Designing a minibinder against an Alloprevotella peptidase

The target is a peptidase from Alloprevotella, possibly a single domain of it.

Target sequence: MIDGVEGTVKYDHSTKTLTLDNATIKTSDKAAISIKQAMNIKVVGKCKVDAGDFTTIVSTEPFRIYSERNELDDQGLDVVSGDCAIFMNHTDLIIEKDKSTLTIKGDCTRVTAEGKGGSICSIVKLTLDGCAVTQPKGAAFDASLQGIALNGELVTSKVVIEKTPTAIEHAKTDALAAKDGIFTLSGVKLNGEVKDLPKGIYIVNGKKFVKK

Starting binder sequence: MEILSVQKLLDENERSYYLIRVRDDEGREKEVRIRSGPPPSMSEENITAHLEGGNIYVEQNGKLYIARAQ

In silico complex, binder last:
């Protein structure tokens, strides 16, 4: 891949939104996207960002990845790095909780991240709206490791975050029926007690539970 | 030697590393950096460290310490 930008990349200062429209951003000596203020990444069509041996998306501020609905449901962002794919905390800065929040609104977009130094790293809070981590199986956000982890280690393979179709959600519910603990229907394990849960449907100790 | 903390950070070139804070045998605090990706090990003065299999191995004066061991 030759360095540079293909497709359309546009920043709207008034909405603090970077729109990627069928865009490919390739760099070889720096990050592809560097975020220094709270903002949005709006994904239109199929987009890819790749910083080679460098961390690809670097942020010191909260940001949100989303797409607007389209009829084809074919929108996605692939984030690739020979180092970290997505990283929110920088060198020797004191990390504040509200400055290290990543939100992925995945009801209309699919986000993948693959970084040989860590796929999704240095995140204090990860919010998944309308979506879940579906690959690798069993991978999830681990607050103590500050990233997407599997078996106590940050994932360095491809992480897939996508909407949970009805068929996939039913399969995850069946698999969760055999597990102790409190889980969402999307398979995310929740800490805490049932009394503190918001109204909704959960899997509690392998059984479907409706919190009223 | 005593390992005080291990932290994953980016350098000024957006390359990731682990910053390991240690207290040496004279009671002085020092920092050791190792890369999160290849190469997995680095040396700093009297202290060497490397990353292998999810563990960070730190050595000083023939003594070996392991951080993030499973």
């Amino acid at each position: 891949m030759i360095d540079g930008v293909e497709g359309t990349v546009k920043y709207d200062h008034s909405t603090k939104t970077l729109t990627l429209d069928n865009a490919t951003i390739k760099t070889s000596d720096k990050a592809a996207i560097s975020i220094k203020q709270a903002m949005n990444i709006k994904v239109v069509g199929k987009c890819k960002v790749d910083a080679g041996d460098f961390t690809t998306i670097v942020s010191t501020e909260p940001f949100r990845i989303y797409s607007e609905r389209n009829e084809l449901d074919d929108q996605g962002l692939d984030v690739v790095s020979g180092d970290c794919a997505i990283f929110m905390n920088h060198t020797d800065l004191i990390i504040e909780k509200d400055k290290s929040t990543l939100t992925i609104k995945g009801d209309c977009t699919r986000v993948t991240a693959e970084g040989k130094g860590g796929s999704i790293c240095s995140i204090v809070k990860l919010t998944l709206d309308g979506c879940a981590v579906t690959q690798p199986k069993g991978a999830a956000f681990d607050a103590s490791l500050q990233g997407i982890a599997l078996n106590g280690e940050l994932v360095t393979s491809k992480v897939v975050i996508e909407k949970t179709p009805t068929a996939i959600e039913h399969a995850k519910t069946d698999a969760l029926a055999a597990k102790d603990g409190i889980f969402t229907l999307s398979g995310v394990k929740l800490n805490g007690e049932v009394k503190d849960l918001p109204k909704g449907i959960y899997i509690v100790n392998g059984k479907k539970f409706v919190k009223k | 030697m005593e390992i005080l903390s291990v932290q994953k950070l980016l350098d000024e070139n957006e390359r990731s590393y682990y910053l390991i804070r240690v207290r040496d045998d004279e009671g002085r605090e020092k920092e050791v950096r190792i890369r999160s990706g290849p190469p997995p090990s680095m040396s700093e003065e009297n202290i060497t460290a490397h990353l292998e299999g999810g563990n960070i191995y730190v050595e000083q004066n023939g003594k070996l310490y392991i951080a993030r061991a499973q």

All structures and binding effects here, however plausible, are computed rather than measured.

Trial 1. The starting binder is the reference, and Leu10, in its first strand, rests against target Thr55, Val58, Phe87 and His90. What follows from changing Leu10 to Gln? Prediction: affinity is lower, and the reference stays. No reliable binding pose emerges, so the reason is uncertain, but a polar amide probably suits this largely nonpolar patch poorly.

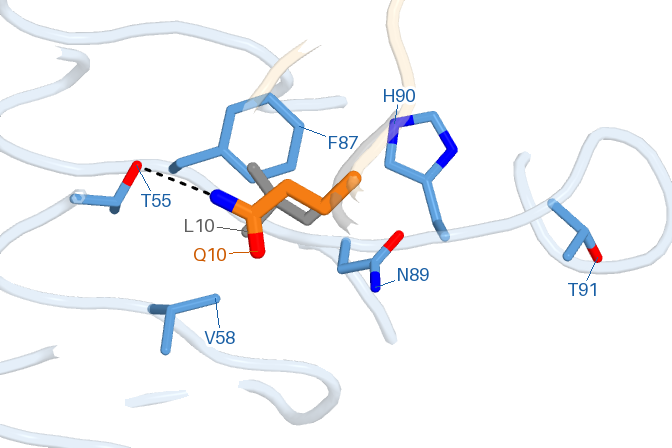
Leu10 to Gln near target Thr55, Val58, Phe87 and His90, with the old side chain gray, the new one orange and target residues blue. Here and below, any dashes link polar atoms that lie close in one sampled model; the discussion ignores those that don't recur across predictions.

Trial 2. Binder loop residue Glu14 touches target Ala31 and Val58 and hydrogen-bonds with Ala31 and Thr55. How does Glu14 to Pro fare? Prediction: the change is advantageous and enters the reference. Proline gives up the bond to Ala31 but keeps the backbone-to-backbone bond with Thr55 and nestles against target Lys30, Ala31, Thr55 and Val58. Binder Asn13 also gains contact with target Phe54. The ring likely supplies nonpolar surface while stiffening the loop.

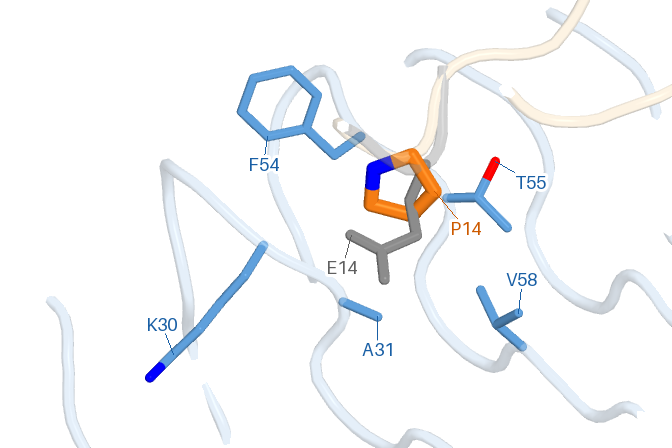
Glu14 to Pro beside target Lys30, Ala31, Phe54, Thr55 and Val58.

Trial 3. In the binder's loops, Gly37 grazes target Lys116 and Asn61 has no lasting target contact. What happens with Gly37 to Ile and Asn61 to Lys together? Prediction: binding is improved, and both changes are kept. Ile37 lies against Lys116, while Lys61 forms a salt bridge with target Glu153. Binder Pro39 and Ser41 find new contacts too. Either added packing or charge pairing could be responsible.

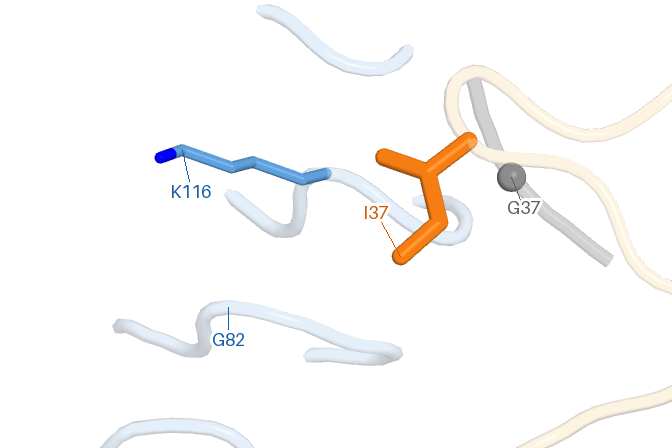
Gly37 to Ile with target Gly82 and Lys116.

Trial 4. Leu9, in the binder's first strand, contacts target Thr91 and Asp92. What does Leu9 to Pro do? Prediction: it is severely damaging and is dropped. The binder adopts another pose, with Pro9 making no lasting target contact. Proline lacks a backbone NH and may distort the strand that presents binder Lys8 and Leu10.

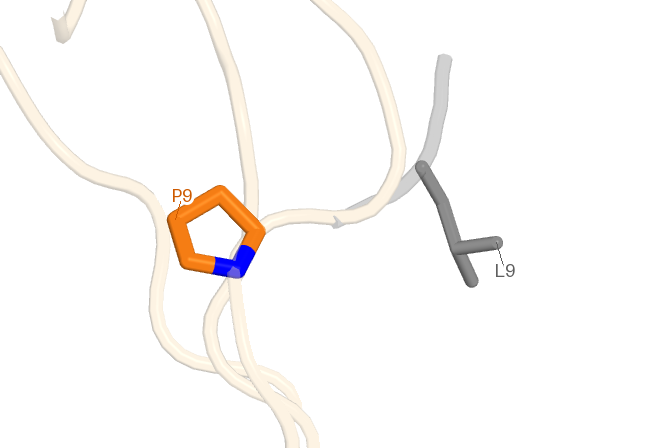
Leu9 to Pro, with no target residue near enough to draw.

Trial 5. Binder Leu10 still sits on target Thr55, Val58, Phe87 and His90. What about Leu10 to Glu? Prediction: affinity is much lower, so leucine stays. The pose changes and Glu10 loses hold of the target. Burying a charge is costly, and together with the glutamine result this suggests that the patch prefers a hydrophobic side chain.

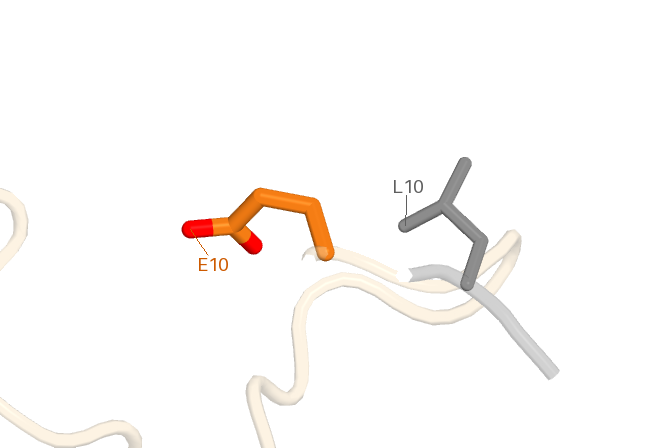
Leu10 to Glu, with no target residue within drawing range.

Trial 6. Binder loop residue Glu45 just brushes target Ser144. Does Glu45 to Asp matter? Prediction: binding is essentially unchanged, and the reference stands. Aspartate keeps both the charge and the glancing contact, so side-chain length seems to count for little at this edge.

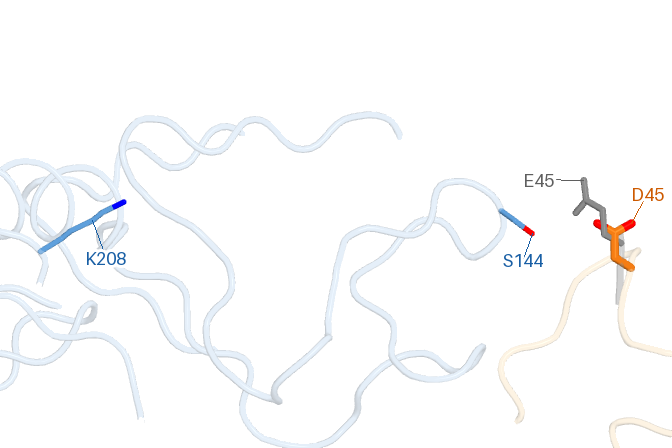
Glu45 to Asp with target Ser144 and Lys208.

Trial 7. Binder loop residue Ser41 touches target Leu145 and Glu153 and hydrogen-bonds to the backbone of target Leu154. How does Ser41 to Lys compare? Prediction: the variant binds worse and is set aside. Lysine gains a salt bridge with Glu153 and touches target Thr156, but the backbone bond and Leu145 contact vanish, and binder Ile37 leaves target Lys116. The charge pair apparently cannot replace the close fit of a small hydroxyl side chain.

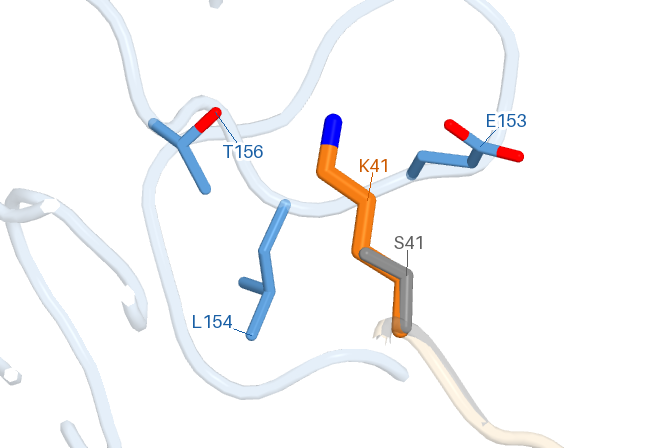
Ser41 to Lys beside target Glu153, Leu154 and Thr156.

Trial 8. Lys8, in the binder's first strand, lies against target Phe87, Cys121 and Leu154 and hydrogen-bonds to the backbone of target Gly117. What comes of Lys8 to His? Prediction: affinity is higher, and His8 joins the reference. Histidine retains only the Phe87 and Cys121 contacts, so the contacts alone do not explain the gain. A compact, mostly uncharged ring may be easier to bury there than lysine.

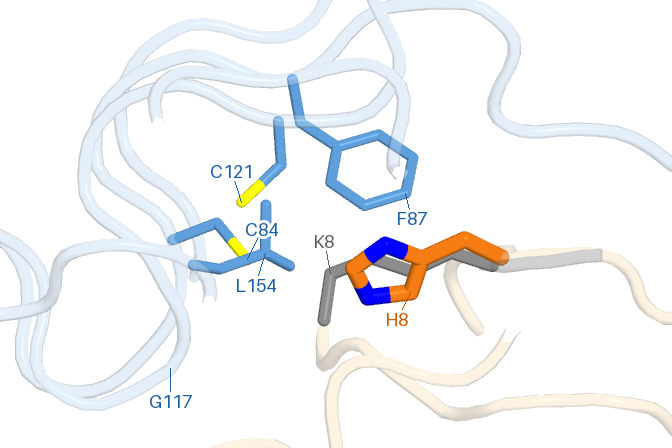
Lys8 to His among target Cys84, Phe87, Gly117, Cys121 and Leu154.

Trial 9. Glu31, in the binder's third strand, has no lasting target contact. What is the effect of Glu31 to Gln? Prediction: it is tolerated, with no clear gain, and is not adopted. Glutamine also stays off the target, which probably explains why removing the charge matters so little.

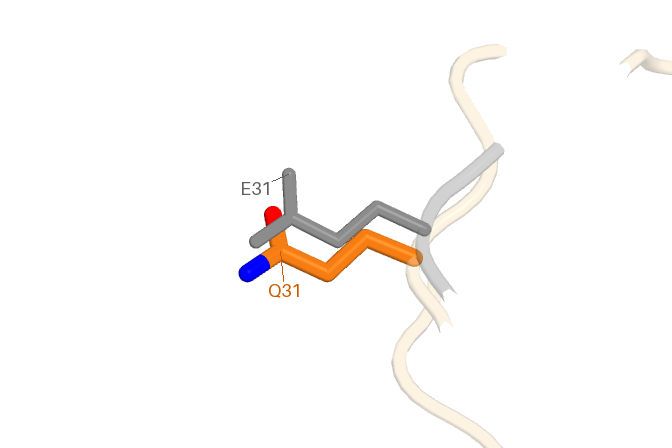
Glu31 to Gln, with no target residue nearby to draw.

Trial 10. In a binder loop, Pro38 lightly touches target Lys116 and Thr156, while Glu44 makes no stable target contact. What do Pro38 to Asp and Glu44 to Leu do together? Prediction: the pair is unfavorable, and neither is kept. Neither new residue engages the target, and binder Pro39 loses target Gly117, Leu154 and Thr156. The loop seems to be displaced, but this trial cannot say by which change.

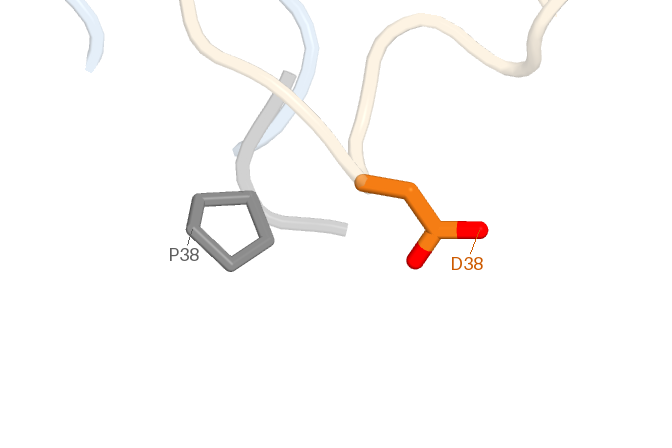
Pro38 to Asp, with no target residue close enough to show.

Trial 11. Binder Glu44 holds no target residue, so what does Glu44 to Leu do alone? Prediction: binding is sharply reduced, and the reference is retained. Leu44 makes no stable contact either, yet binder Pro39 loses target Leu154, and binder Ser41 loses target Glu153 and its bond to Leu154. The effect looks indirect, perhaps through the loop's shape in this particular sequence.

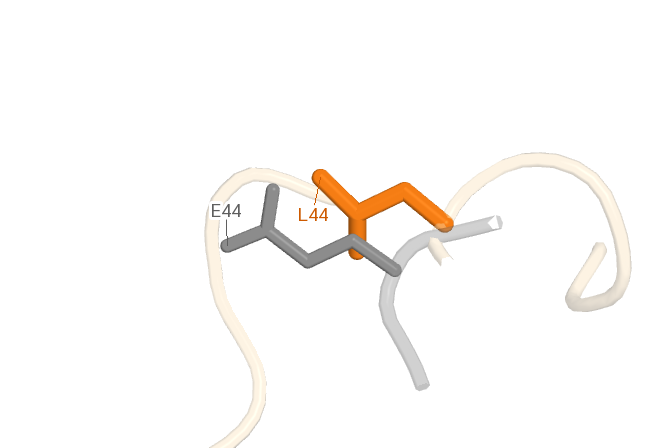
Glu44 to Leu, with no target residue in drawing range.

Trial 12. Binder Leu10 covers target Thr55, Val58, Phe87 and His90, and shares a backbone hydrogen bond with His90. Binder Arg21, in the second strand, stays off the target, and binder Glu45 skims target Ser144. What happens with Leu10 to Ser, Arg21 to Leu and Glu45 to Trp? Prediction: the variant binds far worse and is discarded. No trustworthy pose is found. Losing Leu10 is a likely cause given the earlier trials, although the other changes may contribute.

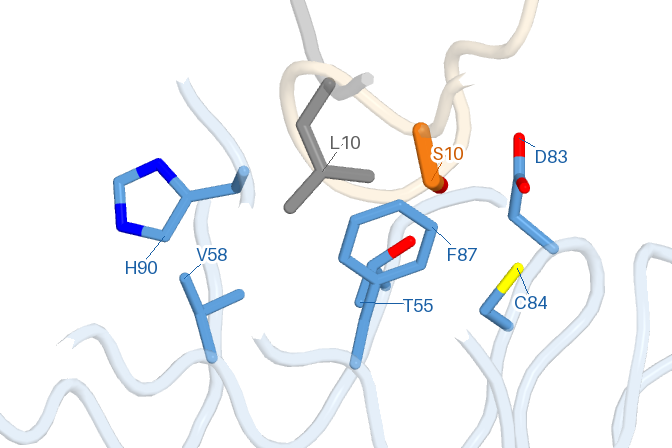
Leu10 to Ser with target Thr55, Val58, Asp83, Cys84, Phe87 and His90.

Trial 13. Binder Pro38 has only faint contact with target Lys116 and Thr156. How does Pro38 to Asp fare alone? Prediction: it is strongly unfavorable, so proline remains. With no dependable pose, one can only infer that proline helps shape the loop. Oddly, this change and Glu44 to Leu are each predicted to do more harm alone than together.

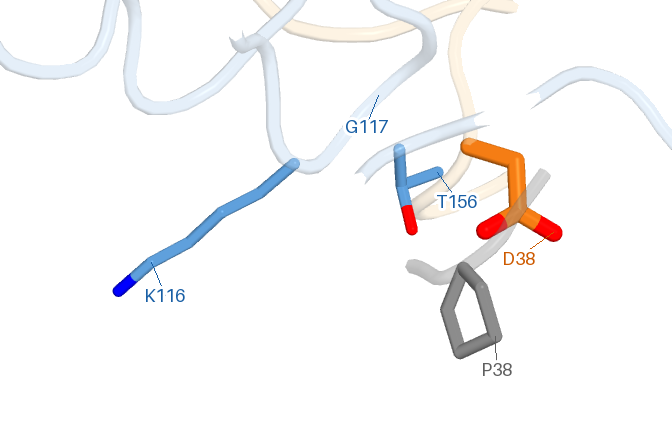
Pro38 to Asp near target Lys116, Gly117 and Thr156.

Trial 14. Binder loop residue Pro39 fits against target Gly117, Leu154 and Thr156. What results from Pro39 to His? Prediction: affinity is lower, and the reference holds. Histidine keeps none of those contacts. Target Asp83 also loses a salt bridge with binder Arg35, while gaining contact with binder Ile37. The larger, more polar ring probably fits poorly where proline sits snugly.

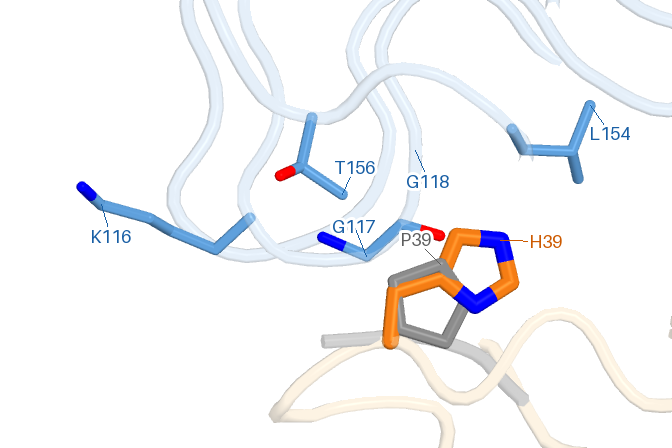
Pro39 to His with target Lys116, Gly117, Gly118, Leu154 and Thr156.

Trial 15. Binder Lys30 and Val32, in the third strand, and loop residue Glu44 all lack lasting target contacts. What do Lys30 to Arg, Val32 to Ala and Glu44 to Leu do together? Prediction: binding is improved, and all three enter the reference. None engages the target directly. Binder Lys61 gains a hydrogen bond to the backbone of target Asn151, while binder Arg35 loses its salt bridge with target Asp83. These contacts give no clear explanation. Since Leu44 alone is predicted to be very damaging, its effect evidently depends on the surrounding sequence.

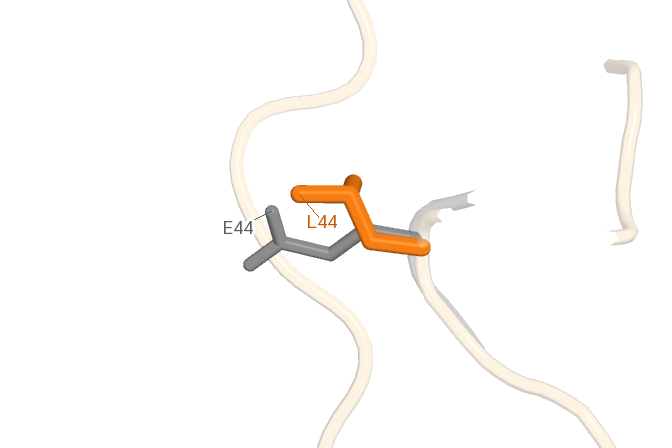
Glu44 to Leu, with no target residue near enough to appear.

Trial 16. Binder Leu10 contacts target Thr55, Val58 and Phe87, binder Ile37 contacts target Lys116, and binder Lys61 bonds with target Asn151 and Glu153. How do Leu10 to Glu, Ile37 to Thr and Lys61 to Arg fare? Prediction: the set is highly damaging and is rejected. In a different pose, Glu10 is disengaged, Thr37 meets target Leu145 and Gln146, and Arg61 reaches target Asp53, Thr55 and Asp83. Glu10 alone upsets the pose in trial 5, so it may suffice here too.

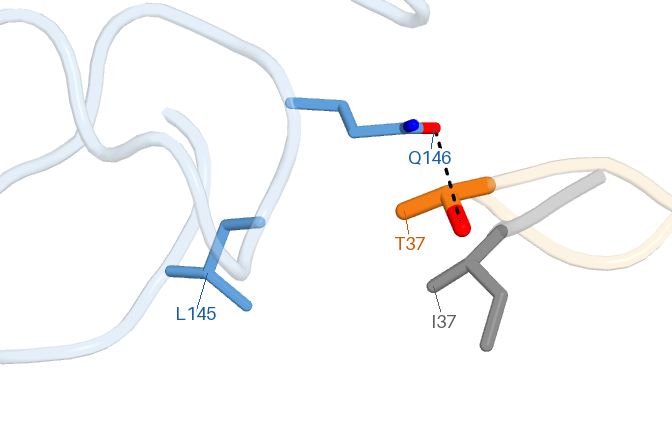
Ile37 to Thr beside target Leu145 and Gln146.

Trial 17. Binder loop residue Asn13 leans on target Phe54. What does Asn13 to Phe bring? Prediction: binding is reduced, and asparagine stays. Phe13 still touches Phe54, but binder Ile37 loses target Lys116, and binder Pro39 trades target Leu154 and Thr156 for Lys116. The bulkier ring may shift the binder at the expense of that other loop.

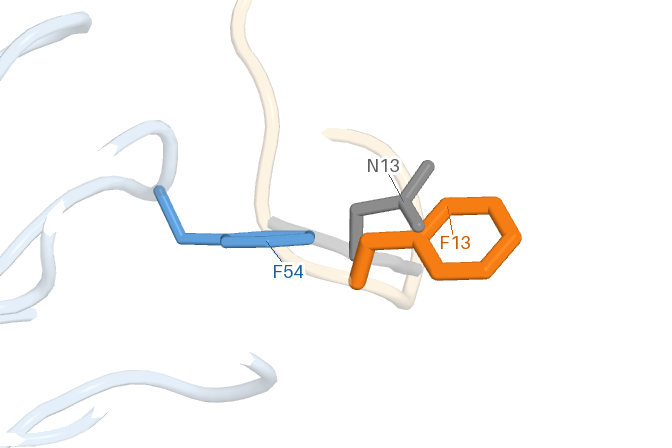
Asn13 to Phe beside target Phe54.

The best design is the reference from trial 15, which is predicted to bind far better than the start, with a confidently modelled interface. It carries Lys8 to His, Glu14 to Pro, Lys30 to Arg, Val32 to Ala, Gly37 to Ile, Glu44 to Leu and Asn61 to Lys.

Final binder sequence: MEILSVQHLLDENPRSYYLIRVRDDEGREREARIRSIPPPSMSLENITAHLEGGNIYVEQKGKLYIARAQ

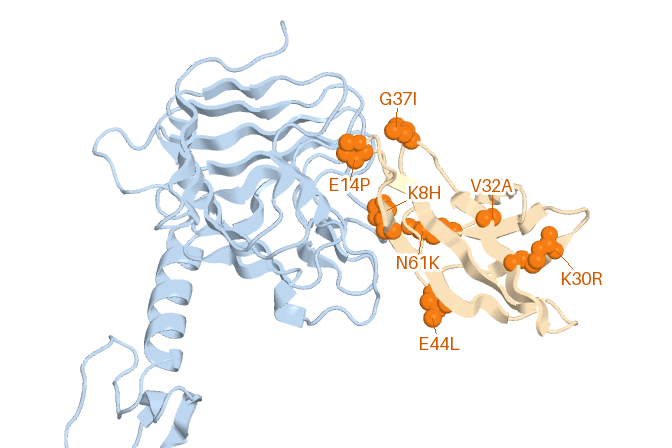
The whole final complex, with the target pale blue, the binder pale orange and side chains that differ from the start as orange spheres.

What does this target want from a binder? Around target Thr55, Val58 and Phe87, the predictions favor hydrophobic Leu10, flanked by a compact histidine at binder position 8 against target Phe87 and Cys121 and a proline at 14 against target Ala31 and Thr55. Binder Asn13 and Arg15 cover target Phe54, and binder Ser16 hydrogen-bonds with target Asp83.

Along target Lys116, Gly117 and Glu153 to Thr156, the predictions favor a binder loop with prolines at 38 and 39 and a small hydrogen-bonding serine at 41. Binder Ile37 on target Lys116 and positively charged Lys61 opposite target Glu153 are favored as a pair.

They disfavor polar or charged replacements for binder Leu10, proline at 9, aspartate at 38, and larger side chains at 13, 39 and 41. Conservative changes at 31 and 45 appear neutral, but distance from the target does not make a change safe: leucine at 44 is favored only alongside binder Arg30 and Ala32.